User: The target is a DUF1127 domain-containing protein from Methylocystaceae.

Target sequence: MLCTTRTPRRRVRQVSTLDAMTESLRGLRARQDCVTEDDLKREGFTSAELAAHGEEARARVRRLEHAQAH

Starting nanobody, numbered sequentially along its chain: QVQLVESGGGLVQAGGSLRLSCAASGRTDSISAIGWFRQAPGKEREIVGAIKWRAGITYYADSVRGRVTISRDYAQNTVYLQMNSLKPEDTAVYYCAADRRPSPHPSDDPSEYDYWGQGTQVTVSS

Co-folded model of the target and the binder:
């Protein structure tokens, strides 16, 4: 393997993919009623990440929104 | 193409506050994140904080945490940097920059940002 690895991109904050997806979904939900997979892809999540975490992230946001309403 | 223009810099006494603005124009739908950077004389540019363009999530460098707030006016495509409790060490040229690459987290590396404003000077006197 002769490919040169680029210097890894440093992150401002380190969180799990699920946590990051949950935060992005909450942010988008504050501004729009429907958040599509395309919206989340524009935030940088891959199709594989959406398949792995999308249902749980949406469930977390629903629970958070329910708790705030009560 | 994205154009960014900073404004709001100036001279302020230590302990004071200042709000910087970053007006974005052009293909603003292509922006993924806006980062605020600063560069003091003789030093490298360093991140102050960033905001995800659509989701509005904010991130802050440890050196300014608790003293700055980043927000966005979605109607005017303008991002603000509110700085409080200013110290002489905050003296620098402040830049906003746009990253077009989709990523769950904004980068703190200036080389990852494609478009830059001209910068606005902030000077904090003792």

Model: All structures and binding outcomes here are computed predictions, not measurements.

User: The first step makes Lys52→Ser and Arg54→Lys in the binder's CDR2. Lys52 forms a salt bridge with target Glu43 and hydrogen-bonds to its backbone. Arg54 pairs with target Asp39 and Glu43, rests against Leu28 and lies near the like-charged Arg42. Does affinity go up or down?

Model: Far down, by prediction. No reliable binding pose emerges. Serine cannot replace a salt bridge and lysine has less reach than arginine, so either mutation could loosen the hold on the target's acidic residues.

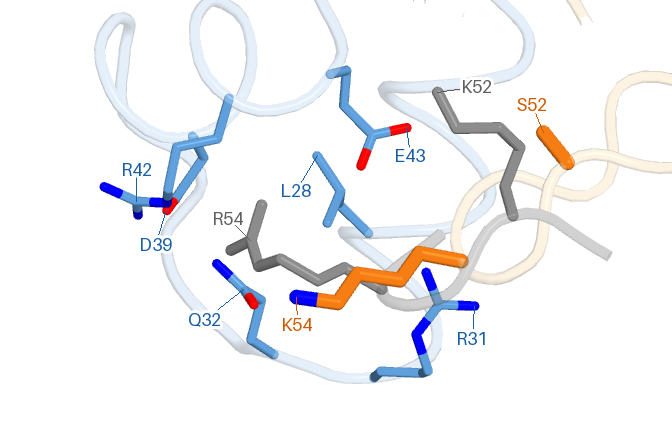
Lys52→Ser and Arg54→Lys, with old side chains gray, new ones orange and target residues, including Asp39, Arg42 and Glu43, blue. Here and below, any dashes link polar atoms that lie close in one sampled model; the description keeps to bonds found in a majority of the models.

User: Is the interaction likely to be reinforced by Lys52→His with His105→Leu? Lys52 holds target Glu43, while His105, in CDR3, lies against target Arg11 and hydrogen-bonds to it.

Model: No, it is predicted to be badly undermined, with no dependable pose. Histidine is shorter than lysine and mostly uncharged, and leucine's side chain cannot hydrogen-bond, so both may contribute.

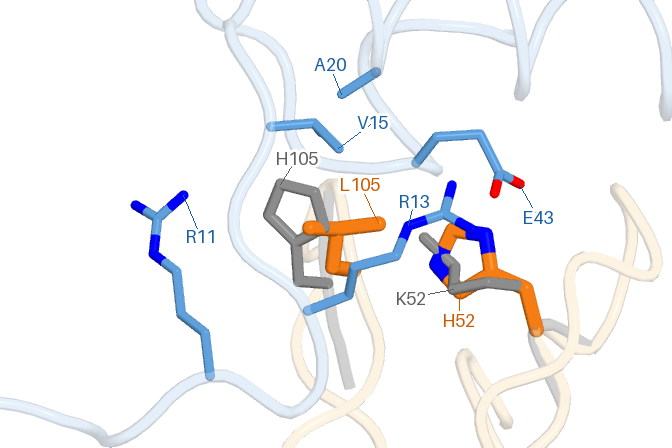
Lys52→His and His105→Leu, laid onto the parent's pose, near target Arg11 and Glu43.

User: Next come Ala55→Met, in CDR2 against target Leu28, and His105→Gln, at the contact with target Arg11. Is this a worse binder than the parent?

Model: Yes, it is expected to bind far worse, and its placement is uncertain. Methionine may crowd a space that suits alanine, or glutamine may substitute poorly for the histidine ring.

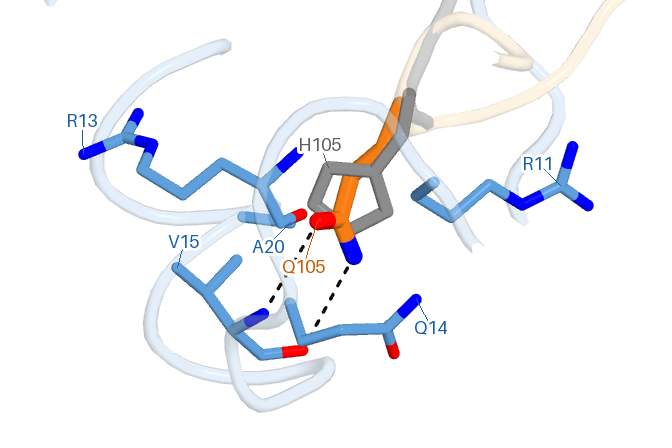
His105→Gln beside target Arg11, Arg13 and Val15.

User: Arg54→Trp replaces the partner of target Asp39 and Glu43, and Pro102→His changes a CDR3 residue resting on target Arg42. Is this variant a weaker or stronger partner?

Model: Weaker, as modelled. Both new rings lie against target Arg42, His102 hydrogen-bonds to its backbone, and Trp54's backbone bonds to target Arg31. The pose shifts, and binder Ser103 loses its backbone bond to target Glu43. The gains apparently cannot repay that loss and the missing salt bridges.

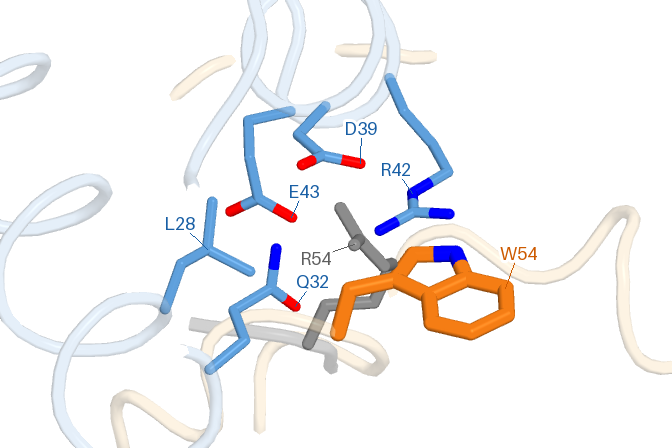
Arg54→Trp among target Leu28, Asp39, Arg42 and Glu43.

User: Lys52→His again alters the contact with target Glu43, now alongside Asp99→Glu, at a CDR3 position with no steady target contact. Which way does affinity move?

Model: Sharply down in the prediction, with no settled pose. Losing the lysine's salt bridge is the simplest explanation, though Glu99 could also disturb the loop.

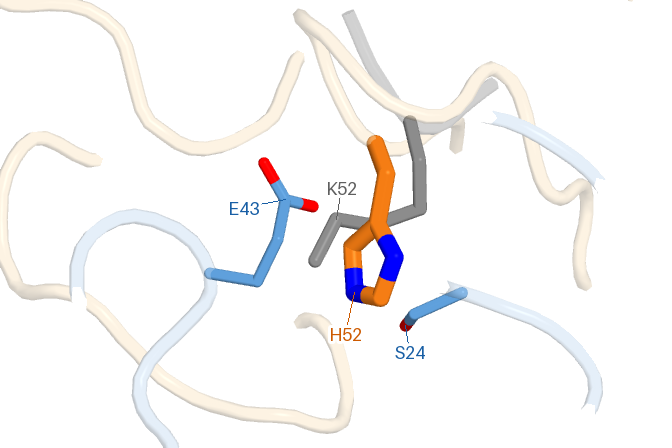
Lys52→His near target Ser24 and Glu43.

User: Asp108, in the binder's CDR3, only grazes target Arg10 and Val12. Is Asp108→Ser likely to reinforce the interaction?

Model: No, predicted binding stays about the same, so the starting design remains the parent. The pose shifts, and serine brushes target Arg10, Arg11 and Val12. The negative charge seems to contribute little in this setting.

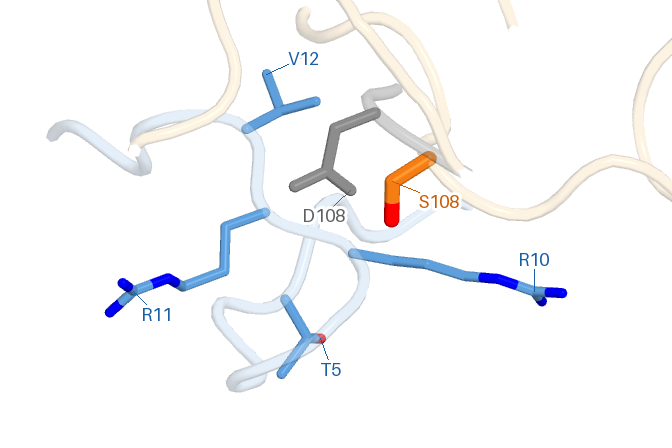
Asp108→Ser beside target Arg10, Arg11 and Val12.

User: Is the binder worse after Asp99→Gln and Arg101→Trp? Neither original CDR3 residue touches the target consistently.

Model: Yes, it is computed to bind worse. The new residues make no steady contact either, but the pose moves and binder Ser103 loses its backbone bond to target Glu43. That suggests an indirect effect through loop shape.

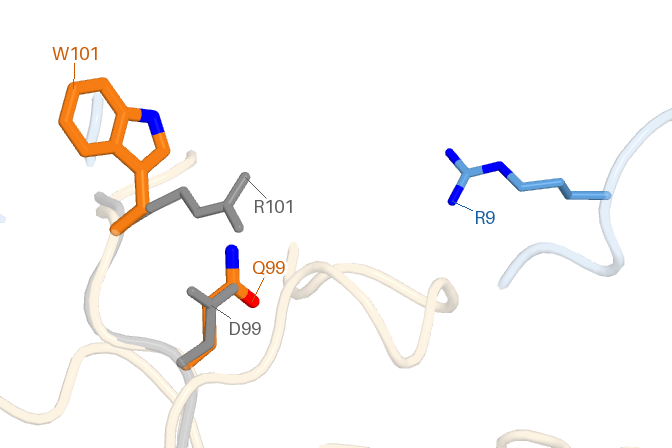
Asp99→Gln and Arg101→Trp, with target Arg9.

User: The binder's Pro104 sits against target Gly44 and Phe45. Is the Pro104→Gly variant a weaker or stronger partner?

Model: Much weaker, the prediction suggests, and no convincing pose remains. Glycine removes the ring that meets target Phe45 and frees the backbone, so CDR3 probably loses both a nonpolar contact and rigidity.

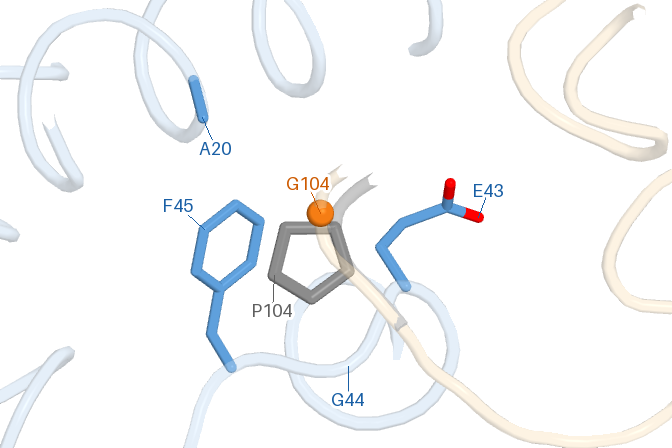
Pro104→Gly, laid onto the parent's pose, near target Gly44 and Phe45.

User: His105→Thr replaces the ring that touches and hydrogen-bonds to target Arg11. Does that push affinity up or down?

Model: Up, by prediction, and this variant becomes the parent. Thr105 only brushes target Arg11, Arg13, Val15 and Ala20. The gains lie elsewhere: binder Lys52 hydrogen-bonds to target Ser24, and binder Arg54 to target Arg31 and Arg42, though binder Ile57 leaves Ser24. A smaller residue here may let the loops settle more favorably.

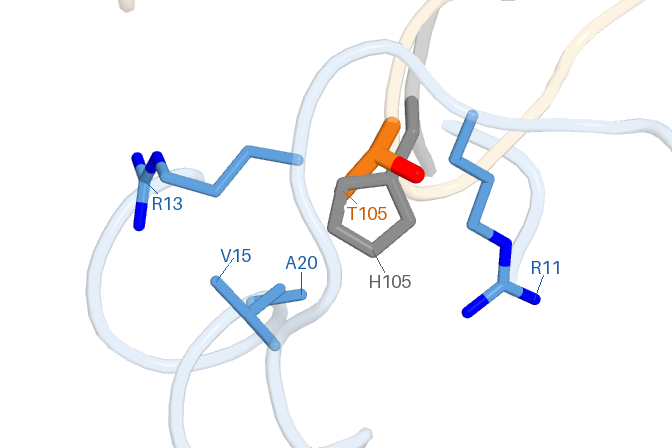
His105→Thr among target Arg11, Arg13, Val15 and Ala20.

User: In this parent, Arg54 bonds to target Arg31 and Arg42, while Tyr59, also in CDR2, lies against target Val12 and Arg13 and hydrogen-bonds to Glu23. Are Arg54→Pro and Tyr59→Thr likely to reinforce the interaction?

Model: No, it is expected to be greatly undermined. In a shifted pose, Pro54 merely rests on target Arg31 and Thr59 keeps only target Val12. Binder Pro106 also loses its backbone bond to Val12. Proline cannot donate hydrogen bonds and threonine lacks tyrosine's reach, so either could be responsible.

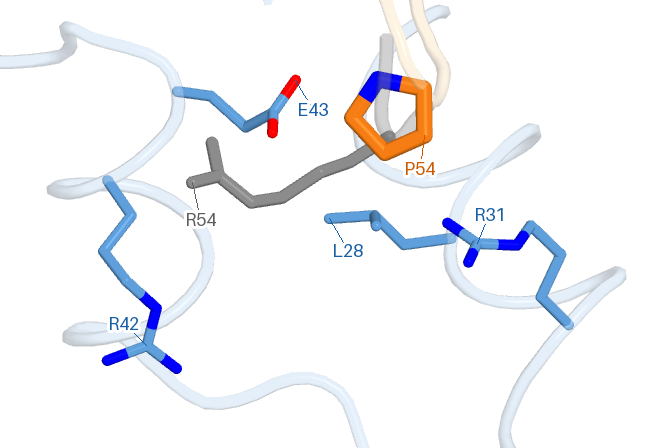
Arg54→Pro near target Leu28, Arg31 and Arg42.

User: Arg54→Glu changes that same arginine, close to the positive target Arg42. It comes with Ser103→Gln, where serine now just skims target Arg9, Glu43 and Gly44. Does this bind worse than the parent?

Model: No, it is predicted to bind better, and both mutations carry forward. Glu54 keeps the backbone bond to target Arg31 and adds a salt bridge with it, while Gln103 hydrogen-bonds to target Arg9 and Arg11. Trading repulsion for attraction may help, as may glutamine's longer reach, but their shares cannot be separated.

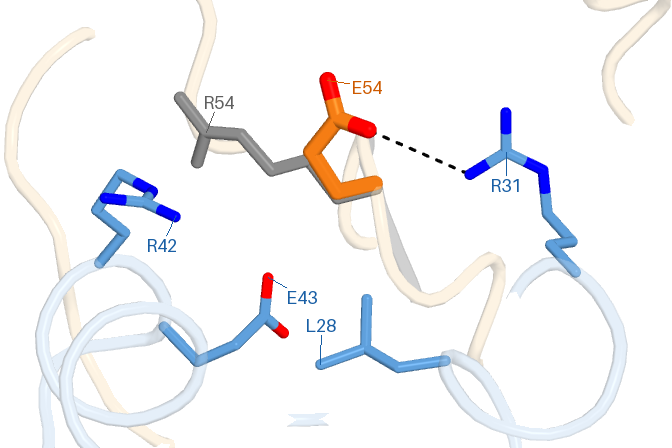
Arg54→Glu near target Arg31, Arg42 and Glu43.

User: The binder's Pro102 lightly touches target Lys41 through Gly44, and Pro104 rests on target Gly44 and Phe45. Do Pro102→Ser and Pro104→Leu make a weaker or stronger partner?

Model: A far weaker one, as computed, without a trustworthy pose. Leucine is still nonpolar, which hints that proline's shape or stiffness matters at one or both positions.

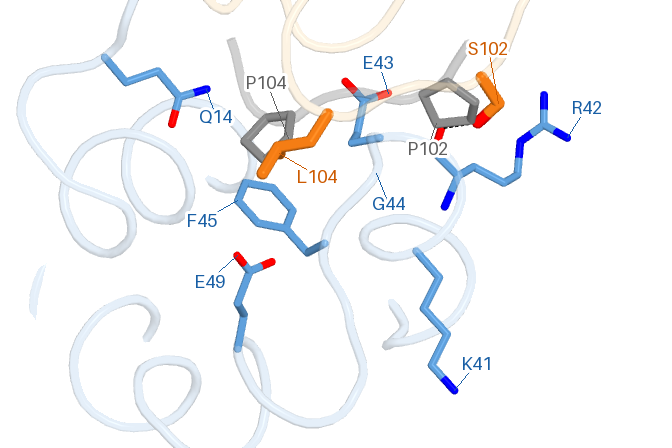
Pro102→Ser and Pro104→Leu along target Lys41 through Phe45.

User: Thr105 now bonds through its backbone to target Arg11, and Asp108 lies along target Arg10 to Val12, forming a salt bridge with Arg10. Do Thr105→Arg and Asp108→Glu raise or lower affinity?

Model: They lower predicted affinity steeply. Arg105 only grazes target Gln14, Glu108 has no lasting contact, and binder Gln103 loses its bond to target Arg11. A long positive side chain may be unwelcome beside this arginine-rich stretch, and glutamate may be too long for aspartate's place.

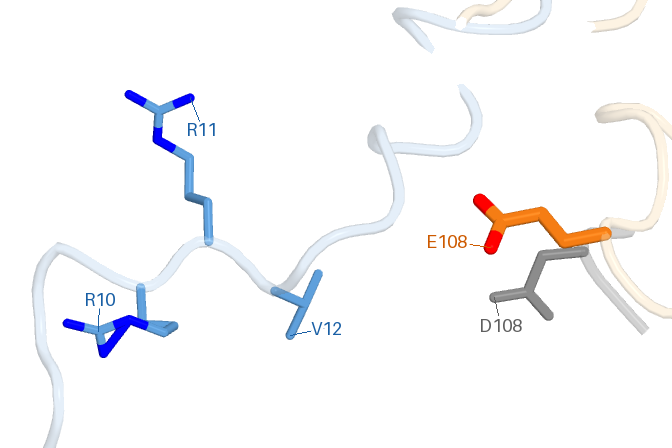
Asp108→Glu beside target Arg10, Arg11 and Val12.

User: The binder's Pro106 shares a backbone hydrogen bond with target Val12. Is Pro106→Tyr likely to strengthen the interaction?

Model: No, the modelled interaction is severely weakened. Tyrosine leans on target Arg11, but the backbone bond disappears, as does the contact between binder framework residue Ile47 and target Val12. A new backbone bond from binder Gln103 to target Glu43 does not compensate. Proline probably keeps the loop aligned with the target chain.

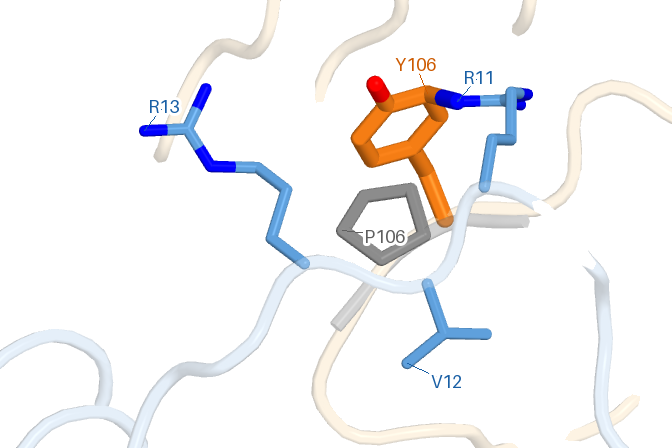
Pro106→Tyr beside target Arg11, Val12 and Arg13.

User: Ile57→Val trims a CDR2 residue touching target Glu23 and Gly27, and Asp108→Ser removes the charge paired with target Arg10. Is the binder worse for it?

Model: No, it is expected to bind better, and it becomes the parent. Val57 keeps only target Glu23. Ser108 makes a backbone-to-backbone bond with target Arg10, bonds to the backbone of Arg11, and nestles against Arg11 and Val12. This close fit may outweigh the salt bridge. Still, Asp108→Ser alone changes little in the starting design, so the gain may depend on Val57 or the intervening mutations.

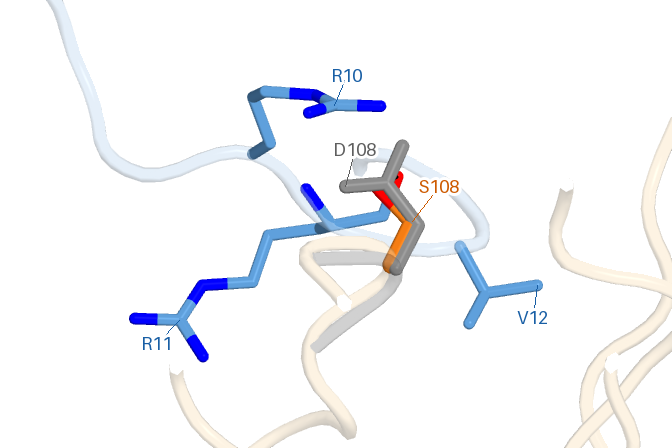
Asp108→Ser with target Arg10, Arg11 and Val12.

User: Val57 touches target Glu23, and Gln103 hydrogen-bonds to target Arg11. Is the variant with Val57→Leu and Gln103→Asn a weaker or stronger partner?

Model: Much weaker, by prediction. Leu57 still meets target Glu23, but Asn103 only skims target Glu43 and Gly44. The pose shifts, and binder Ser108 loses its bond to the backbone of target Arg11. Asparagine may be too short to reach that arginine, though leucine could also drive the shift.

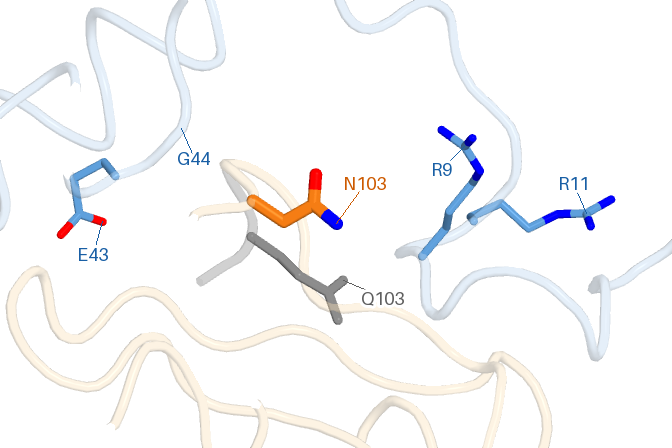
Gln103→Asn among target Arg9, Arg11, Glu43 and Gly44.

User: Pro102→Lys alters a light contact with target Lys41 through Gly44, and Ser108→Gly alters the residue bonded to target Arg10 and Arg11. Does affinity go up or down?

Model: Far down, as computed. Lys102 lies against target Arg42, while Gly108 hardly touches the target. Binder residues 103, 105 and 106 also lose their hydrogen bonds to target Arg11 and Val12. Both mutations add flexibility, which may loosen CDR3, and lysine brings like charges together.

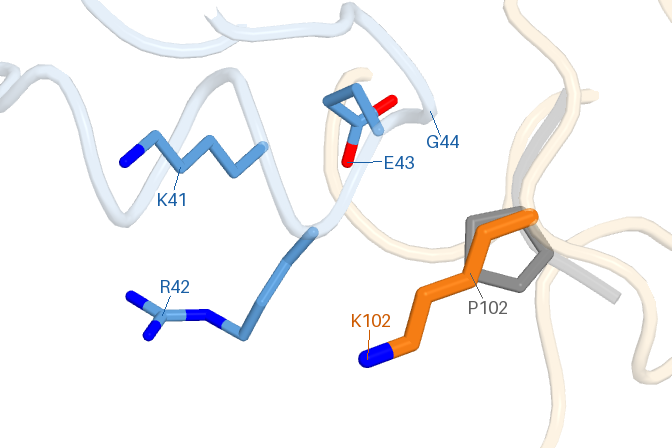
Pro102→Lys near target Lys41, Arg42 and Glu43.

User: Lys52 still holds target Glu43 by both side chain and backbone. Is Lys52→Pro likely to reinforce the interaction?

Model: No, predicted binding is heavily undermined, and no clear pose is found. Proline removes the charged group and may also distort CDR2, consistent with the losses in the other variants lacking this lysine.

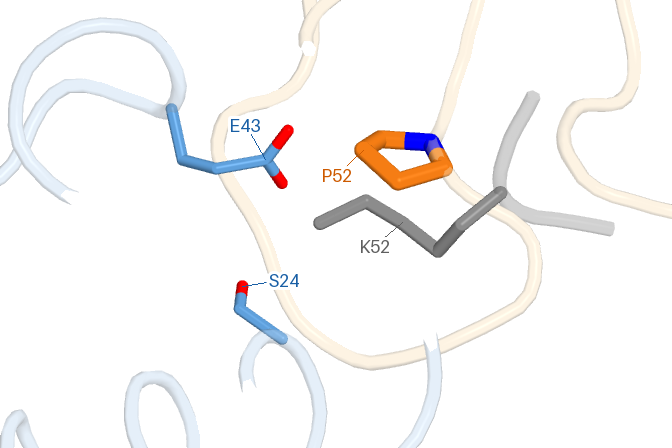
Lys52→Pro near target Ser24 and Glu43.

User: Which design is best overall?

Model: The one carrying Arg54→Glu, Ile57→Val, Ser103→Gln, His105→Thr and Asp108→Ser. It is predicted to bind far better than the start, with a confidently modelled interface.

Final sequence: QVQLVESGGGLVQAGGSLRLSCAASGRTDSISAIGWFRQAPGKEREIVGAIKWEAGVTYYADSVRGRVTISRDYAQNTVYLQMNSLKPEDTAVYYCAADRRPQPTPSSDPSEYDYWGQGTQVTVSS

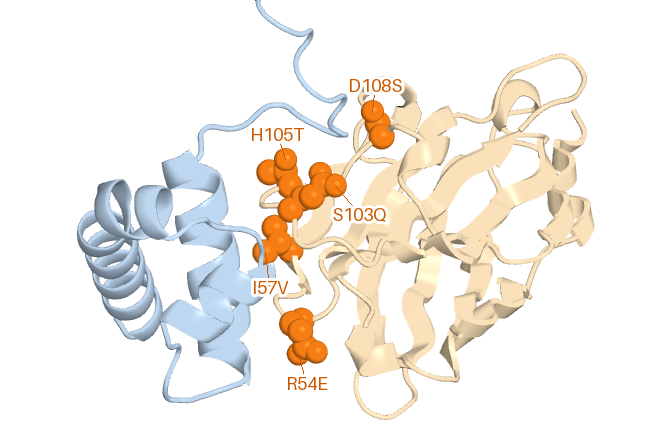
The final complex, with the target pale blue, the binder pale orange and side chains that differ from the start as orange spheres.

User: What does this target want from a binder?

Model: The predictions favor two anchors on the binder: a long, positive Lys52 for target Glu43, and a rigid Pro104 against target Gly44 and Phe45. They also favor a CDR3 that follows target Arg10 to Val12 closely, with Gln103 long enough to hydrogen-bond to Arg11, and compact Thr105, Pro106, Ser107 and Ser108 making bonds that involve the backbone.

Around these, binder Ile47 and Tyr59 cover target Val12, small Ala55 and Val57 meet the target's helical surface at Glu23, Ser24 and Leu28, and binder Tyr74 rests on target Arg31. Glutamate at binder position 54 is favored together with Gln103, although its salt bridge is not among the final design's main contacts.

The predictions argue against replacing Lys52, Pro104 or Pro106, each very costly alone. Less certainly, because the mutations come in pairs, they disfavor longer side chains at binder position 105, shortening Gln103 or Tyr59, replacing Pro102, and putting glycine or glutamate at 108.